The target is a DUF2190 family protein from Chromobacterium, and the sequence used here may represent a single domain of it.

Target sequence: MRNKIYNGDTLTLPAPYDVLSGDPVLIGNLFLVASVGAKKGEPFSGEAEGAFNLPKDPALVVAVGDLIYLDPATRVCVAKAAGKHLIGAAIAPTGNGAGTVAVRLNATTTMVAA

The binder is a nanobody (VHH) with this starting sequence: AVQLQASGGGFVQPGGSLRLSCAASGFTFRLYIMGWFRQAPGKEREFVSYIYRIPNATYYEDSVKGRFTISRDNSKNTVYLQMNSLRAEDTATYYCAAIDVGGRYIPAKKYWGQGTQVTVSS

The two are predicted to dock like this:
């Protein structure tokens, strides 16, 4: 297949801000979890697929399979709301007061909620 | 080893203020979600506030919104809780918490500090 660049499960892109390993990274409608950190403007490696523990709004209560959105301003997982980016689904229940949620990434571009 | 040392508790009259501090060591502070929890006698430990690492988003339990302010100083590896307009119901042992979100093969983990007592009474 002569038009394939690579598999697309891991991307190397200029960091949009200072990035640390494990950080949620949003570039337009690409959502990545950084595997290697970088200073702003330098290349970082990010994973576009897989399951990750990500920071969440403590008020968010989820069951397995619930859709998980990211707030682009805080980079924290939140419930569906206008302007938030769908990034995947929860793979474990997480209750009120918890600071993290386990998310399987949808491995596509994000979709911004209406 | 992760170490969290909370301080700044004490006795205060209703309407008063206290500022709690939690000094952290044994981990890369700026990578962690930091927070405060509290436990009154005979009650479960409850969430009070979180501060996230980048861009430092903050979250509060409903009963403390507008009265408590969480902040962090990454250069001093310290998280703070400014408690204003204190009420008798705020009486509790306050615990500093650090949350490692984990990684690809490492589950999320919460670490606790020693508590500091806050007593609000007339």

Residues are numbered sequentially along each chain, without an antibody numbering scheme. The site on the target spans strands and loops in four stretches, roughly Y17 to D23, N53 to P58, D71 to V78 and G97 to T100, which mix charged, polar and nonpolar groups. All structures and effects on binding described here are computed predictions, not measurements. Each variant is made from the baseline, meaning the best design so far, and is compared with it.

## Variant 1: position 104

Benchmarked against the starting design, the variant with R to Y at position 104 ranks about equally for predicted binding. In CDR3, the binder's R104 forms a salt bridge with target E47, whereas tyrosine rests against the same glutamate. The charge pair appears dispensable, but replacing it brings no gain, and arginine stays.

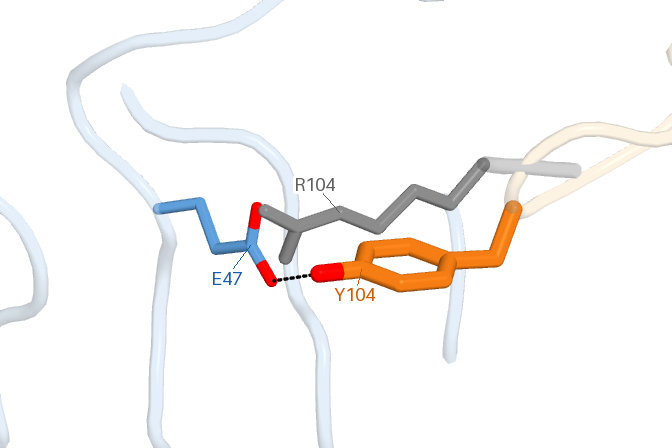
R to Y at position 104 beside target E47, with the old side chain gray, the new one orange and the target blue. Here and below, any dashes link polar atoms that lie close in one sampled model; some don't hold up in repeat predictions, and the text doesn't count them.

## Variant 2: position 52

With Y to D at position 52 in place, the binder is predicted to underperform the baseline. This CDR2 tyrosine lies against target P55, K56 and V76 and hydrogen-bonds to the K56 backbone. The variant cannot be placed reliably on the target, plausibly because a short, charged aspartate cannot cover the surface that the ring does.

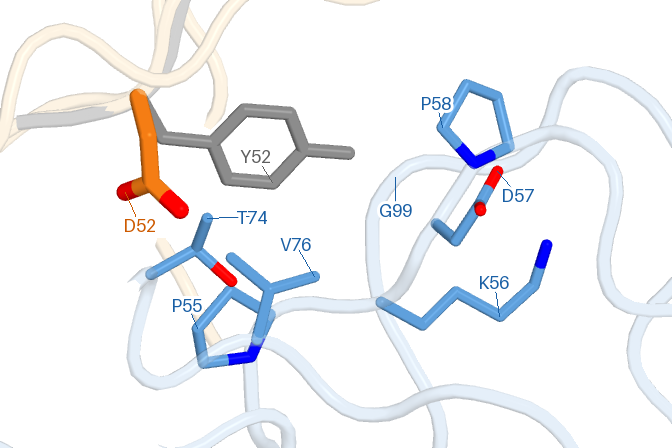
Y to D at position 52, overlaid on the baseline pose near target P55, K56 and V76.

## Variant 3: positions 30 and 52

With R to V at position 30 and Y to E at position 52, predicted affinity falls. In the baseline, R30 of CDR1 touches target L20, while the binder's Y52 covers target P55, K56 and V76. No dependable binding geometry emerges for the variant. A second poor result with an acid at position 52 fits a need for the ring, although the two mutations cannot be separated.

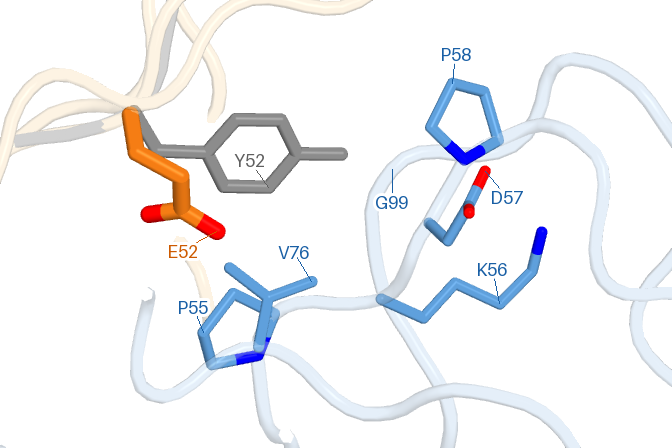
Y to E at position 52, overlaid on the baseline pose near target P55, K56 and V76.

## Variant 4: position 57

Between the baseline and the variant with A to P at position 57, the better predicted binder is the variant. Both residues contact target T74, but elsewhere in CDR2, binder R53 gains a hydrogen bond to the backbone of target S21, and binder P55 meets target R75. Proline restricts backbone rotation and may hold the loop in a favorable shape. This variant becomes the baseline.

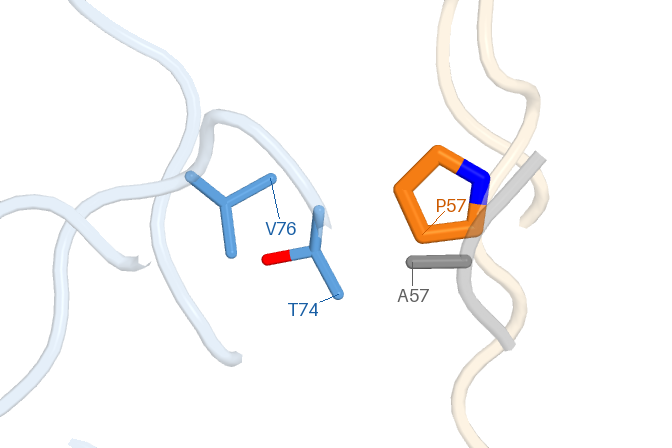
A to P at position 57, with target T74 and V76.

## Variant 5: position 99

In the variant with I to L at position 99, predicted recognition of the target is essentially unchanged. The CDR3 isoleucine only grazes target G99 and T100. Leucine sits more firmly against that glycine, while binder A108 loses contact with target N53. These small shifts may cancel, and the mutation is not kept.

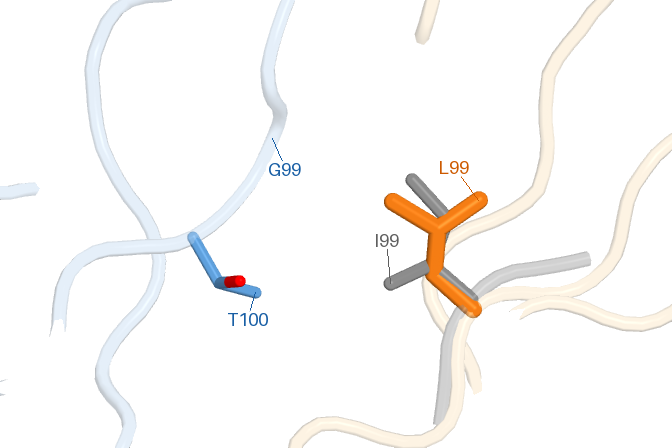
I to L at position 99, with target G99 and T100.

## Variant 6: positions 30 and 50

Compared with the baseline, the variant with R to L at position 30 and Y to V at position 50 ranks lower for predicted binding. Binder R30 now only brushes target L20, but Y50 in CDR2 covers target P58, A98 and G99 and hydrogen-bonds to the backbone of G97 and G99. The variant's placement is uncertain. Losing the tyrosine seems the likelier cause, though the pair does not isolate it.

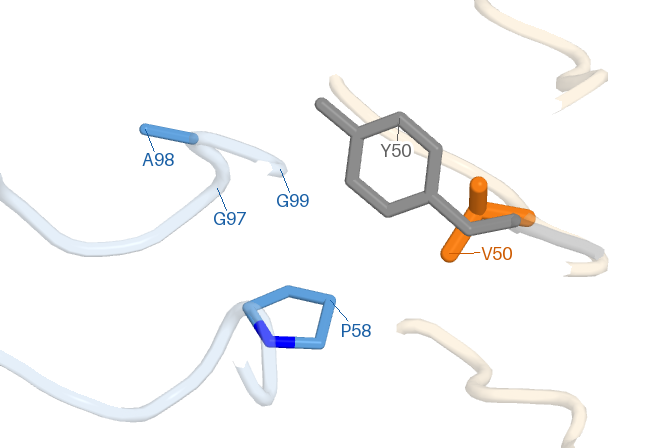
Y to V at position 50, with target P58, G97, A98 and G99.

## Variant 7: positions 54 and 59

With I to V at position 54 and Y to W at position 59 in place, the binder is expected to trail the baseline. Both positions lie on the CDR2 side, and either residue at 54 makes only glancing contact with target R75. Tryptophan keeps the tyrosine's contacts with target D57 and P58 but loses V76. The larger ring may fit less well, although the valine could also contribute.

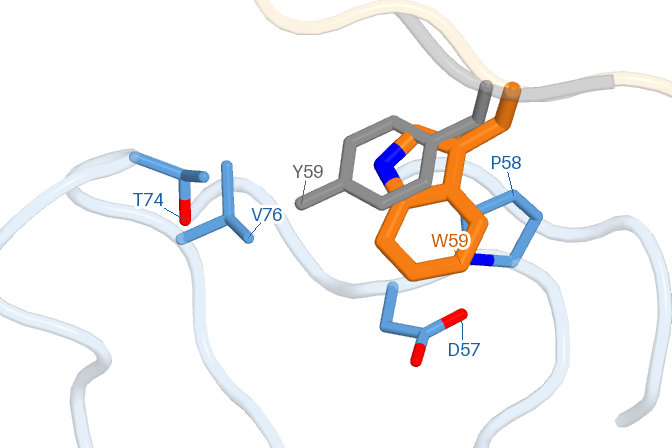
Y to W at position 59, with target D57, P58, T74 and V76.

## Variant 8: position 59

With Y to R at position 59, modelled affinity rises. Arginine gives up the tyrosine's contact with target V76 but still lies along D57 and P58, adding a salt bridge to D57 and a hydrogen bond to T74. Its long aliphatic stem can supply packing while its charged tip engages polar partners, which probably suits this acidic patch. The mutation is carried forward.

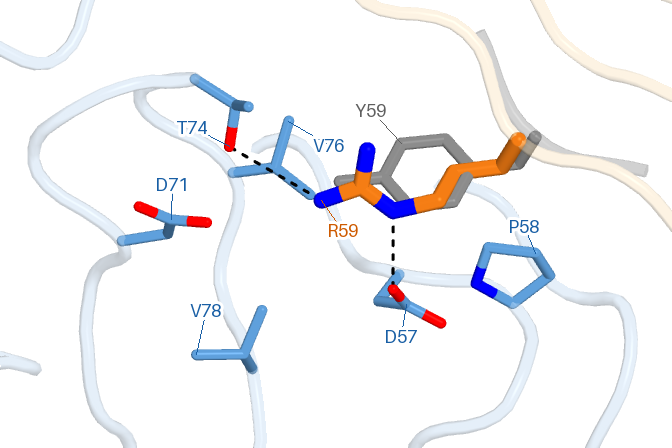
Y to R at position 59, with target D57, P58, D71, T74 and V76.

## Variant 9: positions 50 and 53

Between the baseline and the variant with Y to F at position 50 and R to N at position 53, the better predicted binder is by far the baseline. Phenylalanine lacks the hydroxyl with which tyrosine bonds to the backbone of target G97 and G99. Short, neutral asparagine replaces an arginine that touches target L20, bonds to the S21 backbone and pairs with D23. The variant has no reliable pose, and either loss could be responsible.

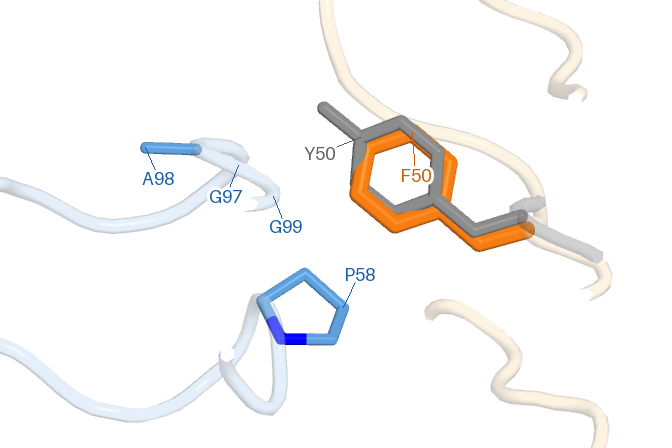
Y to F at position 50, with target P58, G97, A98 and G99.

## Variant 10: positions 54 and 55

In the variant with I to S at position 54 and P to Q at position 55, predicted recognition improves. The isoleucine scarcely reaches target D23 and R75, whereas serine hydrogen-bonds to D23. Glutamine trades the proline's packing against target R75 for hydrogen bonds to R75 and the D18 backbone.

Elsewhere, binder R59 gains a salt bridge with target D71 and contact with V76, while binder Y52 loses its packing against target K56. Polar residues seem to suit this charged edge, though neither mutation can be credited alone. Both enter the baseline.

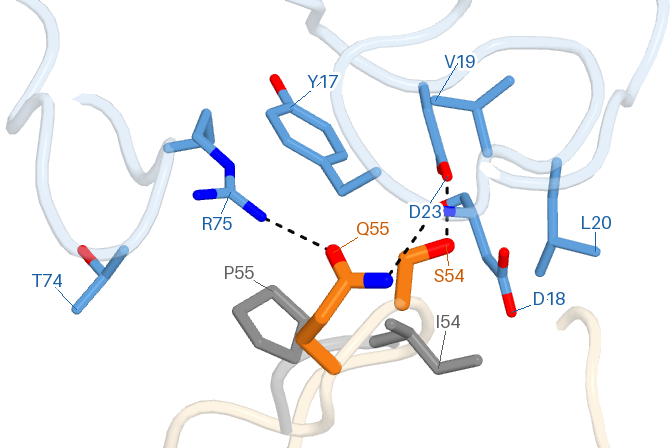
I to S at position 54 and P to Q at position 55, with target D18, D23 and R75.

## Variant 11: position 50

Set against the new baseline, the variant with Y to A at position 50 ranks far lower for predicted binding. Alanine has neither the ring that covers target P58, A98 and G99 nor the hydroxyl that bonds to the nearby backbone, and no convincing complex results. This single mutation shows that the tyrosine matters in its own right, probably because the glycine-rich target loop leaves its backbone accessible to a long side chain.

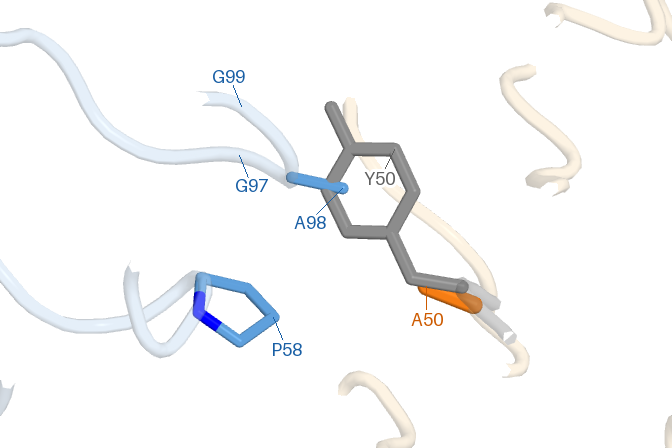
Y to A at position 50, with target P58, G97, A98 and G99.

## Variant 12: position 53

With R to F at position 53 in place, the binder is predicted to fall far short of the baseline. The variant's orientation is uncertain. Phenylalanine could in principle lean on target L20 as arginine does, but its ring cannot reproduce the hydrogen bond to the S21 backbone or the salt bridge with D23. Those polar contacts appear to be what this position needs.

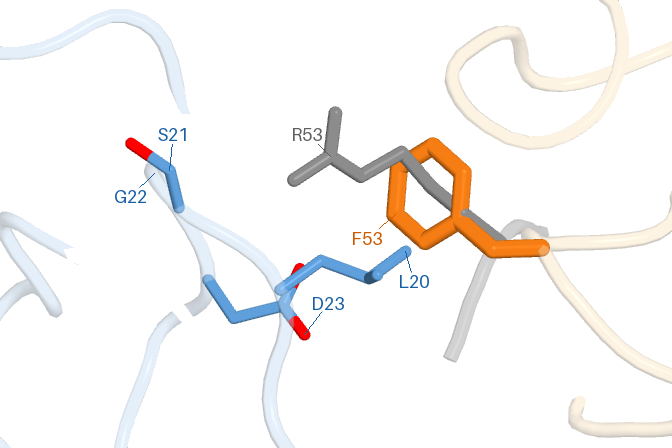
R to F at position 53, overlaid on the baseline pose near target L20, S21, G22 and D23.

## Variant 13: position 59

With R to Y at position 59, predicted affinity falls sharply. The restored tyrosine contacts target D57, P58 and V76, but the salt bridges to D57 and D71 and the hydrogen bond to T74 disappear. Binder Q55 also switches its backbone partner from target D18 to A73. The reversal supports the inference that packing alone cannot replace arginine's polar contacts.

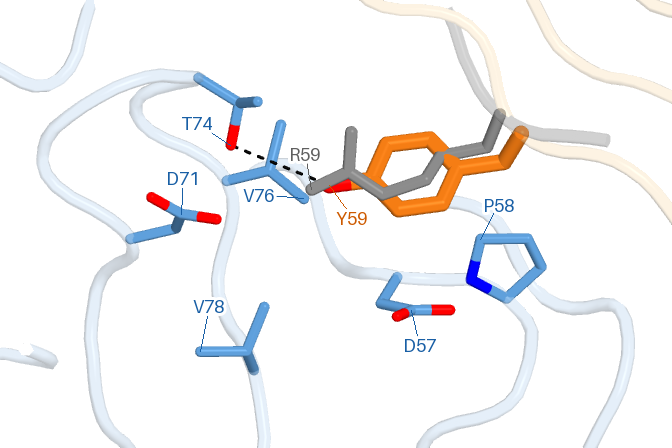
R to Y at position 59, with target D57, P58, D71, T74 and V76.

## Variant 14: position 110

Of the baseline and the variant with K to V at position 110, neither is clearly the better predicted binder. The CDR3 lysine only skims target G97, and valine makes no consistent contact. The position appears peripheral, and the baseline keeps its lysine.

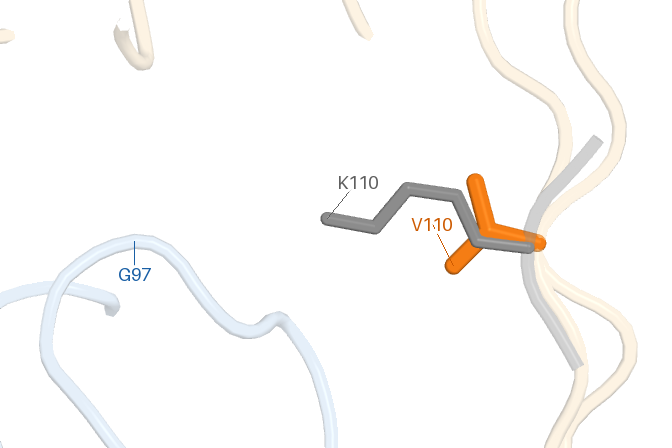
K to V at position 110, with target G97.

## Variant 15: positions 31 and 59

In the variant with L to E at position 31 and R to Y at position 59, predicted recognition is much poorer. The CDR1 leucine rests on target L20, which glutamate hardly reaches. Tyrosine again offers packing without the bonds to target D57, D71 and T74.

Binder Y52 leaves target V76 and bonds to the G99 backbone, while binder Q55 loses its bond to target D18 and settles against R75. Because the tyrosine is already costly alone, the glutamate's share is unclear.

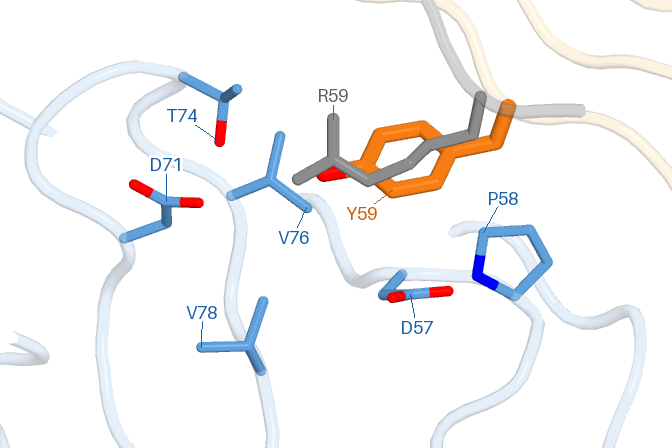
R to Y at position 59, with target D57, P58, D71, T74 and V76.

## Variant 16: positions 31 and 110

Benchmarked against the baseline, the variant with L to E at position 31 and K to V at position 110 ranks far lower for predicted binding. Glutamate again makes little contact with target L20, valine loses the faint contact with G97, and binder Q55 loses its bond to the target's D18 backbone. Since the valine alone is about neutral, glutamate is the probable cause, as a carboxylate is a poor partner for a nonpolar leucine.

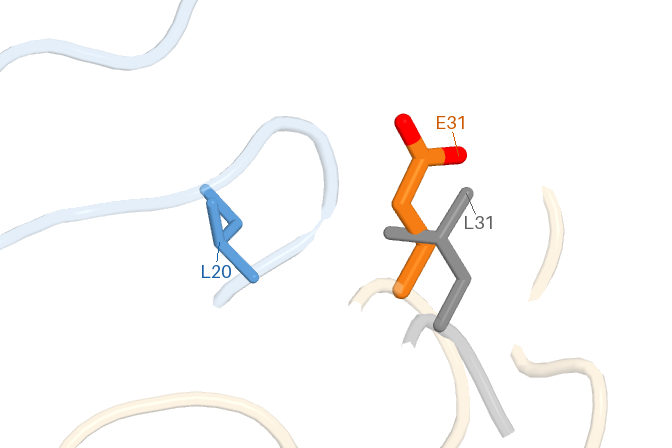
L to E at position 31, with target L20.

## Variant 17: position 59

With R to N at position 59 in place, the binder is expected to underperform the baseline by a wide margin. Asparagine keeps only the contact with target P58, giving up D57, D71, T74 and V76. Polarity without arginine's length and positive charge appears insufficient, and arginine stays.

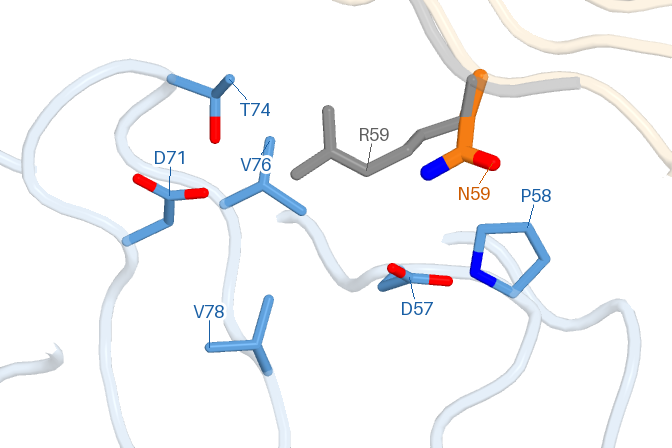
R to N at position 59, with target D57, P58, D71, T74 and V76.

## The resulting design

The best design overall is variant 10, which is predicted to bind far better than the starting nanobody. It carries I to S at position 54, P to Q at position 55, A to P at position 57 and Y to R at position 59.

Final sequence: AVQLQASGGGFVQPGGSLRLSCAASGFTFRLYIMGWFRQAPGKEREFVSYIYRSQNPTRYEDSVKGRFTISRDNSKNTVYLQMNSLRAEDTATYYCAAIDVGGRYIPAKKYWGQGTQVTVSS

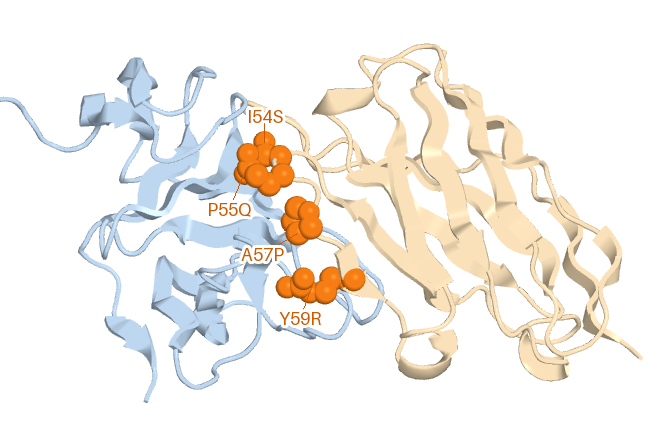
The final complex, with the target pale blue, the binder pale orange and the side chains that differ from the start as orange spheres.

The predictions favor an interface carried by CDR2. Tyrosines at binder positions 50 and 52 cover target P58 and P55, respectively, while bonding to the target's backbone. Arginines at 53 and 59 reach the target's aspartates, the first pairing with D23 and the second with D57 and D71. Between them, the favored residues are hydrogen-bonding serine and glutamine at 54 and 55, tested only together, and proline at 57.

Around this core, the predictions favor keeping nonpolar leucine at binder position 31 against target L20. Binder I33, F47, V101, I106 and A108 also make contacts but remain untested, while positions 99, 104 and 110 tolerate the substitutions tried without benefit. The changes to avoid, on this computed evidence, are acidic residues at 31 or 52, small side chains at 50, and neutral replacements for the arginines at 53 and 59.